# Tuning a minibinder against an ArpU family regulator

A methionine lies at the heart of this site on an ArpU family transcriptional regulator from the Terrabacteria group, with hydrophobic side chains on one side and a charged stretch of helix on the other. A 68-residue minibinder meets the site with its first and third helices.

Target sequence: MELFPTANRSDMQLARSLLNRYTRMRKTVDSLSARNAIGEKERLVMEEYRRKTEAVEMAVSLIMDDNVRRVMEFRFIRGNTRWGTVSRFSSITDRSVDRRIVRGVESVAETLKLIGLI

Starting binder: MSEKIRRLVRALLEAIREGDLSEAREILIEIGEAAAAEDDEEVKKQAYRILKHASKFIEMLEEEEEEQ

Computed backbone of the complex, before any changes:
């Protein structure tokens, strides 16, 4: 049973947006942090993306249902397409994969809302 | 996940929201102690995964405070 605030539709949309952007944000952080010097604008972007990517990583790690968590990790943390994800989890239906993603997005949204990121 | 660890994780997230990183660190220690006491290997694995990611997030927040 989850005791976190219930995610509304707006929360779900924000969480989905962060999840979809995770891989690009993470690559940006990795690239900028490897440089000896960066400008002020680049530093602000790196700090923003580092906060968002690490919060998403933590929120996915908190997903209670392991089956949901594994789908979310494959789809969003490892950065695979919906089709690639359906193929990887071929022992269940496409609809079941989609339902796991919906539940995972809901869990992520609840965590991000609780910590005040969204 | 055990009920004790679930309650500690909720308390951890609330401490993070409030910006009380000292309290968040104390709660991380409590989660680690509870995880070490668990007999169920899947529960331990989940708890250590949570500790890893939450610890990284808290460390990042602490670094941001030091830069101000």

All structures and outcomes here are computed, not measured, so real binding may differ. Each round mutates the parent, meaning the best design so far.

## 1. Q46T+R49S+E64Y

On binder helix 3, Q46 grazes target I63 and M64, R49 forms a salt bridge with target D66 and rests against S61 and R69, and E64 pairs with target R51. Is this variant predicted to bind more strongly or more weakly than the parent?

Prediction: Weaker.

T46 hydrogen-bonds to target R69, and Y64 lies against target E47 and R51, hydrogen-bonding to the E47 backbone. S49 only brushes target S61. The new hydrogen bonds probably fail to repay two lost salt bridges, and the starting design stays.

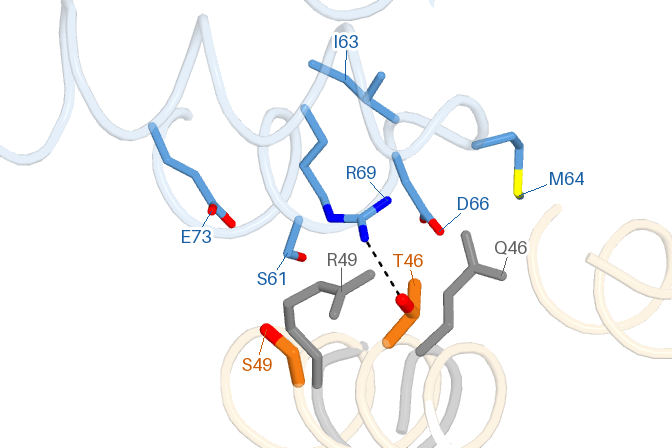
R49S and Q46T near target S61, M64, D66 and R69, with old side chains gray, new ones orange and target residues blue. Here and below, any dashes link polar atoms that lie close in one sampled model; only those that persist from model to model count as bonds in the text.

## 2. M60Q

Binder M60, on helix 3, lies across target R50, R51 and E54. Would you label M60Q a gain, a loss or neutral for predicted binding?

Prediction: Gain. This variant becomes the parent.

Q60 touches only target R50, while binder F57 and L61 now reach target R51. Binder E63 loses its salt bridge to target R50, and binder R49 leaves target S61. Replacing methionine may let target R51 settle against the two hydrophobic side chains, since an arginine's long stem offers a packing surface.

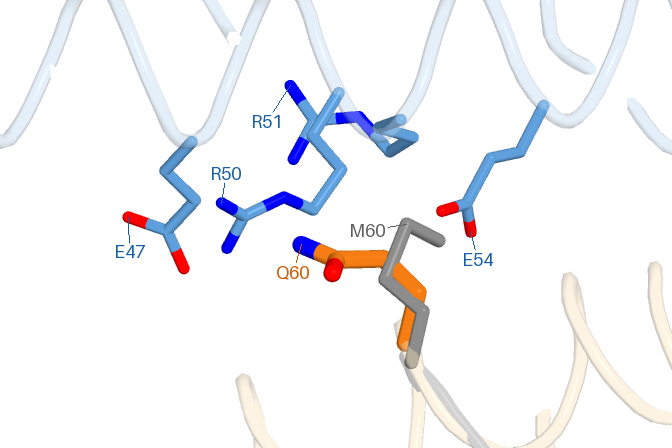
M60Q beside target R50, R51 and E54.

## 3. A37E

Binder A37 sits on helix 2 and has no lasting contact with the target. Where does A37E stand relative to the parent in predicted binding?

Prediction: Level with the parent, which is kept.

E37 makes no stable contact either, so its charge is probably too distant to matter.

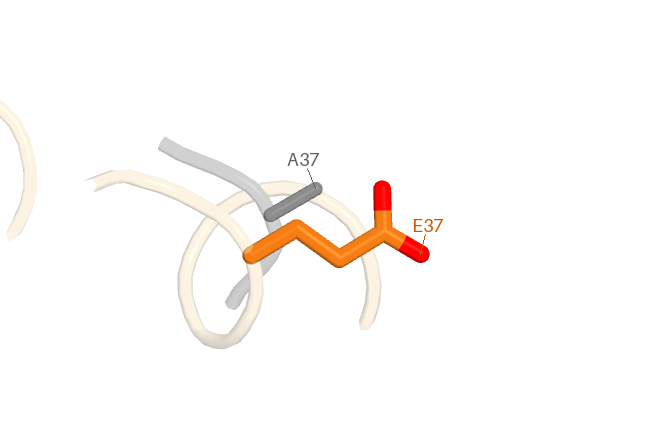
A37E, with no target residue near enough to draw.

## 4. E3S+F57G+E67F

E3, on binder helix 1, touches target M1. On helix 3, F57 nestles among target R51, E54, A55, M58 and I115, while E67 sits near the like charge of target E47. Should we expect stronger or weaker binding?

Prediction: Much weaker, so the parent stays.

The variant cannot be placed reliably on the target. Glycine removes a broadly packed ring and tends to destabilize helices, making F57G the likeliest cause, though it is not tested alone.

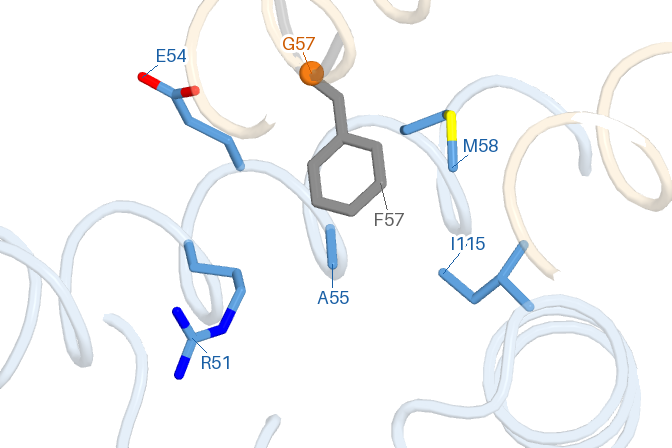
F57G, overlaid on the parent's pose, among target R51, E54, A55, M58 and I115.

## 5. L13W+I16L+E64K

On binder helix 1, L13 fits among target F4, M58, L62, T111, L114 and I115, and I16 meets target M58 and I115. Binder E64 touches target E47 and pairs with R51. Is the computed effect on binding a gain, a loss or neutral?

Prediction: A large loss, and the mutations are dropped.

No dependable binding arrangement emerges. Tryptophan may overfill the space that leucine occupies, and lysine would face the positive target R51. Any of the three mutations could contribute.

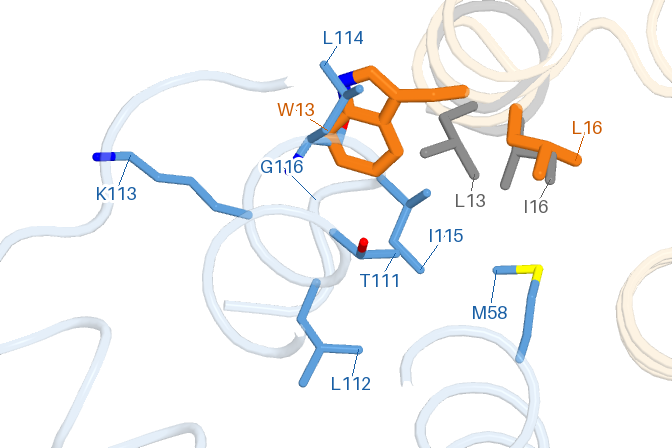
L13W and I16L, overlaid on the parent's pose, near target M58, T111, L114 and I115.

## 6. F57I+Q60K+E67N

Along binder helix 3, F57 spans the site from target R51 to I115, Q60 touches target R50, and E67 lies near target E47. Where would you place this variant's predicted binding against the parent's?

Prediction: Far behind. The parent is unchanged.

The modelled complex is too uncertain to supply contacts. Isoleucine may cover less surface than the flat ring, while K60 would bring positive charge toward two target arginines.

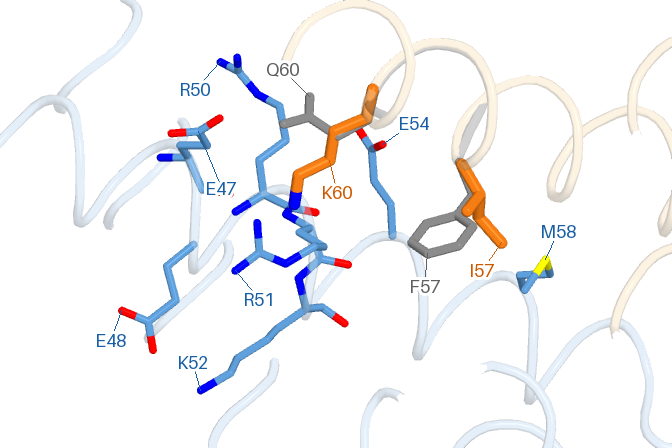
F57I and Q60K, overlaid on the parent's pose, near target R50, R51, E54 and M58.

## 7. E64D

Binder E64 forms a salt bridge with target R51 and also rests against the like-charged target E47. Is a side chain one carbon shorter expected to strengthen or weaken binding?

Prediction: Weaken it greatly, so E64 stays.

D64 still pairs with target R51. Elsewhere, binder F57 loses that arginine and binder R49 regains target S61. The shorter acid may draw R51 away from the ring, and aspartate suits helices less well, but the contacts do not fully explain so large a drop.

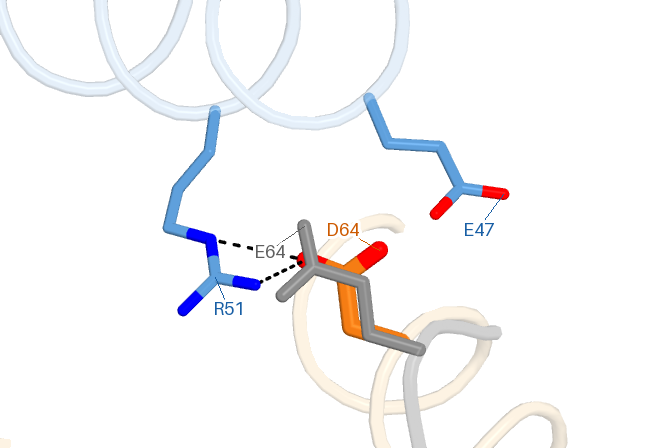
E64D beside target E47 and R51.

## 8. R10Y+Q60V

R10, on binder helix 1, hydrogen-bonds to the backbone of target L3, and binder Q60 leans on target R50. Does this pair count as a gain, a loss or neutral for modelled binding?

Prediction: Gain. Both mutations are carried forward.

Y10 trades the hydrogen bond for packing against target F4 and L114, while V60 contacts target R50, R51 and E54. Salt bridges also form from binder K56 to target E54 and from binder E63 to target R50. Better hydrophobic coverage and a compact fit at position 60 are both plausible reasons, and their shares cannot be separated.

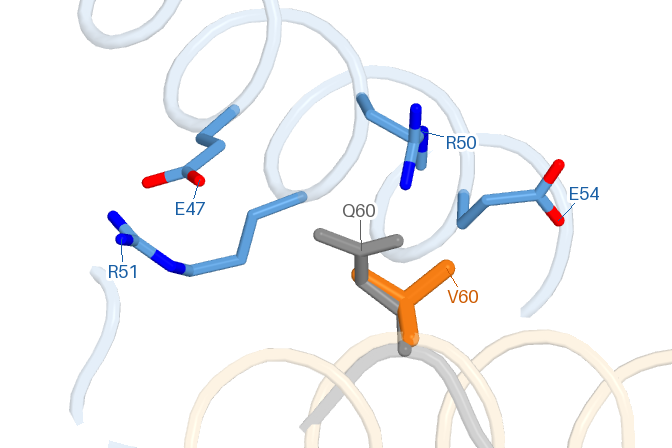
Q60V facing target R50, R51 and E54.

## 9. Y10M

Binder Y10 now covers target F4 and L114. Where does methionine leave predicted binding relative to the parent?

Prediction: Level, and Y10 is retained.

M10 covers the same two residues, although binder V9 slips off target L62. This patch seems to accept a flexible hydrophobic chain as readily as a ring.

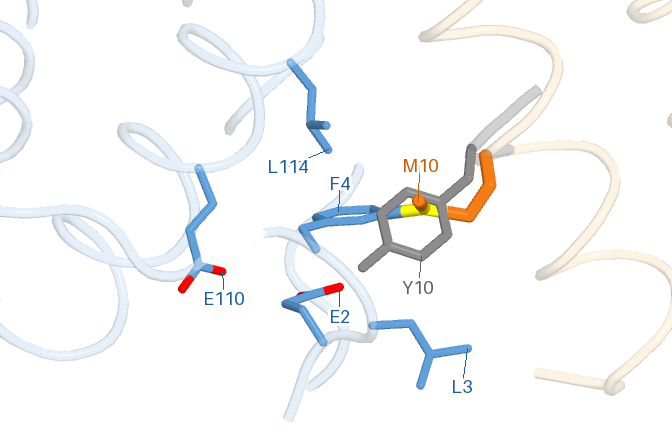
Y10M beside target F4 and L114.

## 10. V9I+E42K+E67R

V9, on binder helix 1, touches target L62. At opposite ends of helix 3, E42 and E67 lie near the acidic target D66 and E47, respectively. Is this variant a stronger or weaker predicted binder?

Prediction: Stronger. It becomes the parent.

I9 keeps the contact with target L62, K42 just reaches target D66, and R67 forms a salt bridge with target E47 despite the nearby target R50. Binder R49 gives up its bridge to target D66 and regains target S61. Relief of two charge repulsions may help, as may the larger isoleucine.

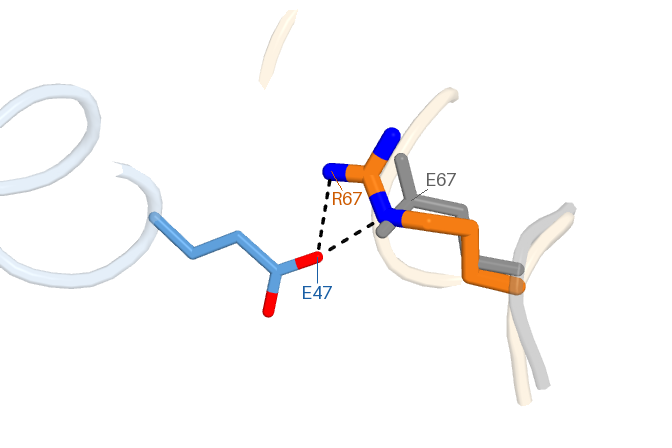
E67R next to target E47.

## 11. Q46A+V60Y

Binder Q46 hydrogen-bonds to the backbone of target M64, and V60 sits against target R50, R51 and E54. Would you call the expected change in binding a gain, a loss or neutral?

Prediction: A large loss. Neither mutation is kept.

A46 has no lasting contact. Y60 hydrogen-bonds to the backbone of target E47 and touches R50 and R51, but binder F57 and L61 both lose target R51. The bulky ring may displace that arginine, and the missing hydrogen bond at position 46 may add to the cost.

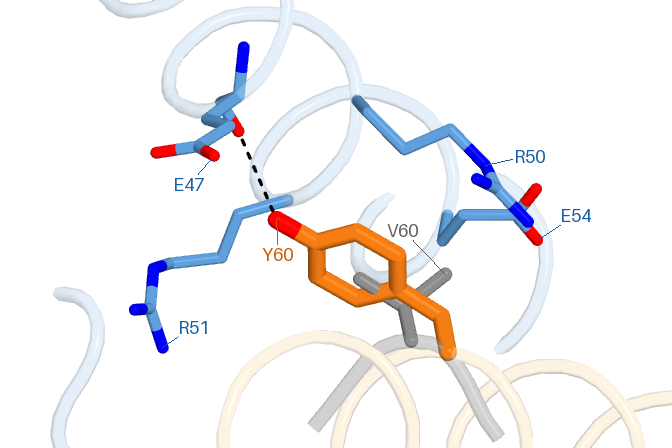
V60Y among target E47, R50, R51 and E54.

## 12. H53N+F57L+V60M

H53, midway along binder helix 3, contacts target E57, M58 and S61. Binder F57 stretches between target R51 and I115, and V60 meets target R50, R51 and E54. How does this variant stand against the parent in computed binding?

Prediction: Far behind, so the parent remains.

N53 keeps its partners, but L57 misses target R51 and I115, and M60 misses target E54. Binder Y10, Q46 and L61 also lose target L114, M64 and R51, respectively. Without the central ring, the whole interface may loosen, though the other two mutations could share responsibility.

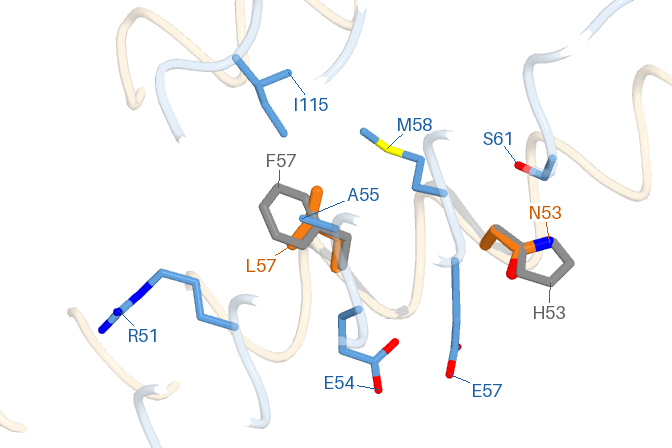
F57L and H53N near target R51, E57, M58, S61 and I115.

## 13. L13Y+I16V

Binder L13 is surrounded by target L62, T111, L114 and I115, and I16 adjoins target M58 and I115. Will modelled binding be stronger or weaker?

Prediction: Much weaker, and the pair is discarded.

The variant finds no convincing position on the target. As in round 5, an aromatic residue may crowd the space around position 13, but position 16 changes both times, and valine could leave a gap there.

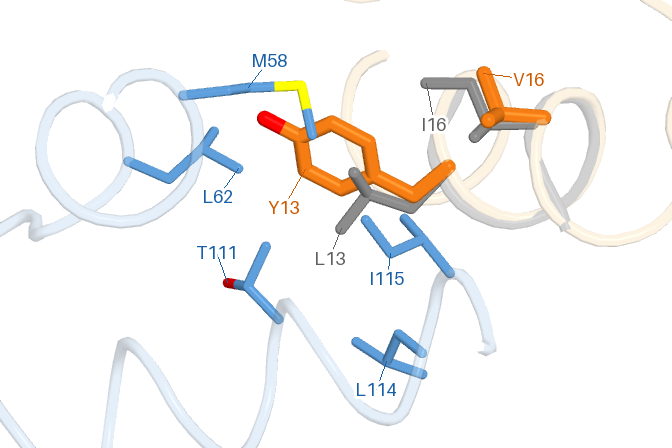
L13Y and I16V, overlaid on the parent's pose, near target M58, L62, T111, L114 and I115.

## 14. K56R+F57Y

On binder helix 3, K56 forms salt bridges with target E54 and E57, while F57 contacts target R51, E54, A55, M58 and I115. Is this a predicted gain, loss or neutral change in binding?

Prediction: Neutral. The parent is kept.

R56 preserves both bridges, though it approaches the positive target R26, and Y57 keeps all the ring's partners. Conserving the charge and the aromatic shape appears sufficient.

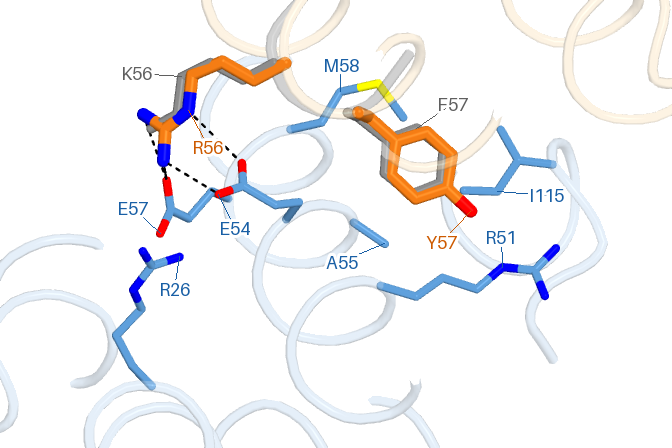
F57Y and K56R near target R26, R51, E54, E57, M58 and I115.

## 15. L61F

Binder L61, on helix 3, rests against target R51. Where does L61F fall relative to the parent in expected binding?

Prediction: Behind, so L61 stays.

F61 still touches target R51, but binder F57 no longer does. Binder R67 stops packing against target E47, and binder E64 moves near that like charge. The larger side chain probably disturbs the arrangement around R51.

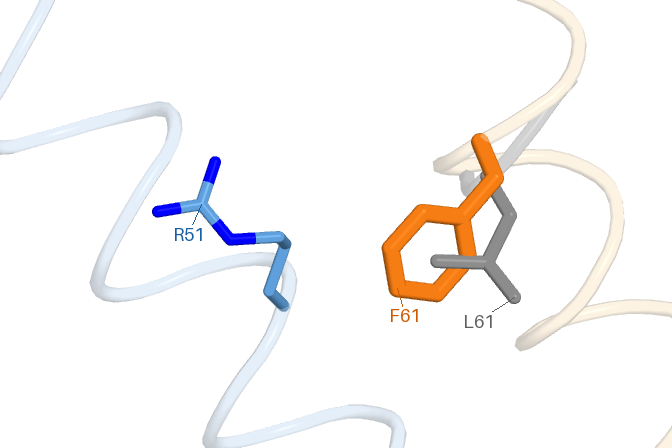
L61F against target R51.

## 16. R67S

Binder R67 lies against target E47 and forms a salt bridge with it, close to the positive target R50. Is R67S predicted to bind more strongly or more weakly?

Prediction: Neither, it is about on par, and R67 is retained.

S67 only skims target E47. The bridge seems to add little, perhaps because it is exposed to water and offset by target R50, so it is unlikely to explain the gain in round 10.

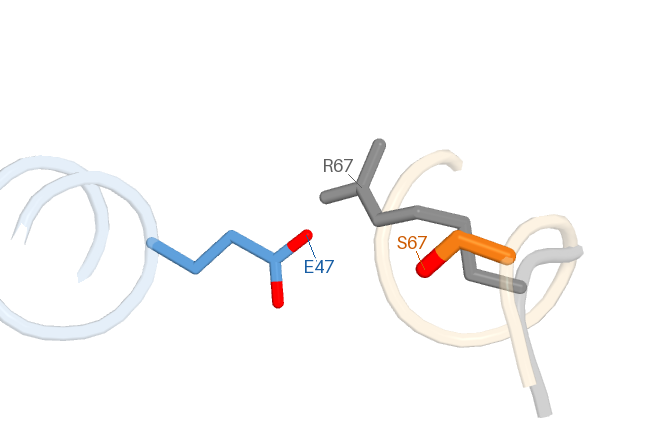
R67S beside target E47.

## What this target asks of a binder

The best design comes from round 10. It carries V9I+R10Y+E42K+M60V+E67R and is predicted to bind far better than the start, with a confidently modelled interface.

Final binder: MSEKIRRLIYALLEAIREGDLSEAREILIEIGEAAAAEDDEKVKKQAYRILKHASKFIEVLEEEEERQ

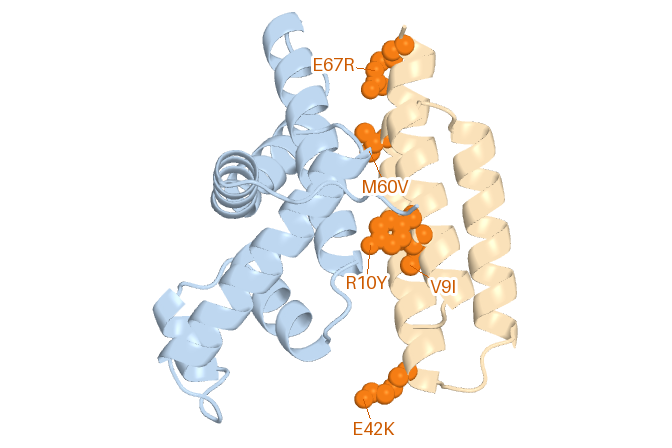
The final complex, with the target pale blue, the binder pale orange and side chains that differ from the start as orange spheres.

The predictions favor a hydrophobic face on binder helix 1 against target F4, M58, L62, L114 and I115. That means aliphatic side chains at positions 9, 13 and 16, and tyrosine or methionine at 10. On helix 3, they favor phenylalanine or tyrosine at 57, linking this patch to the charged helix.

Around target R51, they favor compact V60, L61 and the full reach of E64. The best design also keeps binder Q46 for a backbone hydrogen bond, H53 against target M58, and a positive residue at 56 facing target E54 and E57. Binder positions 37 and 67 appear more forgiving.

The predictions argue directly against aspartate at 64 and phenylalanine at 61. On the less certain evidence of combined mutations, they also favor avoiding aromatic bulk at 13, long or bulky side chains at 60, and loss of the ring at 57.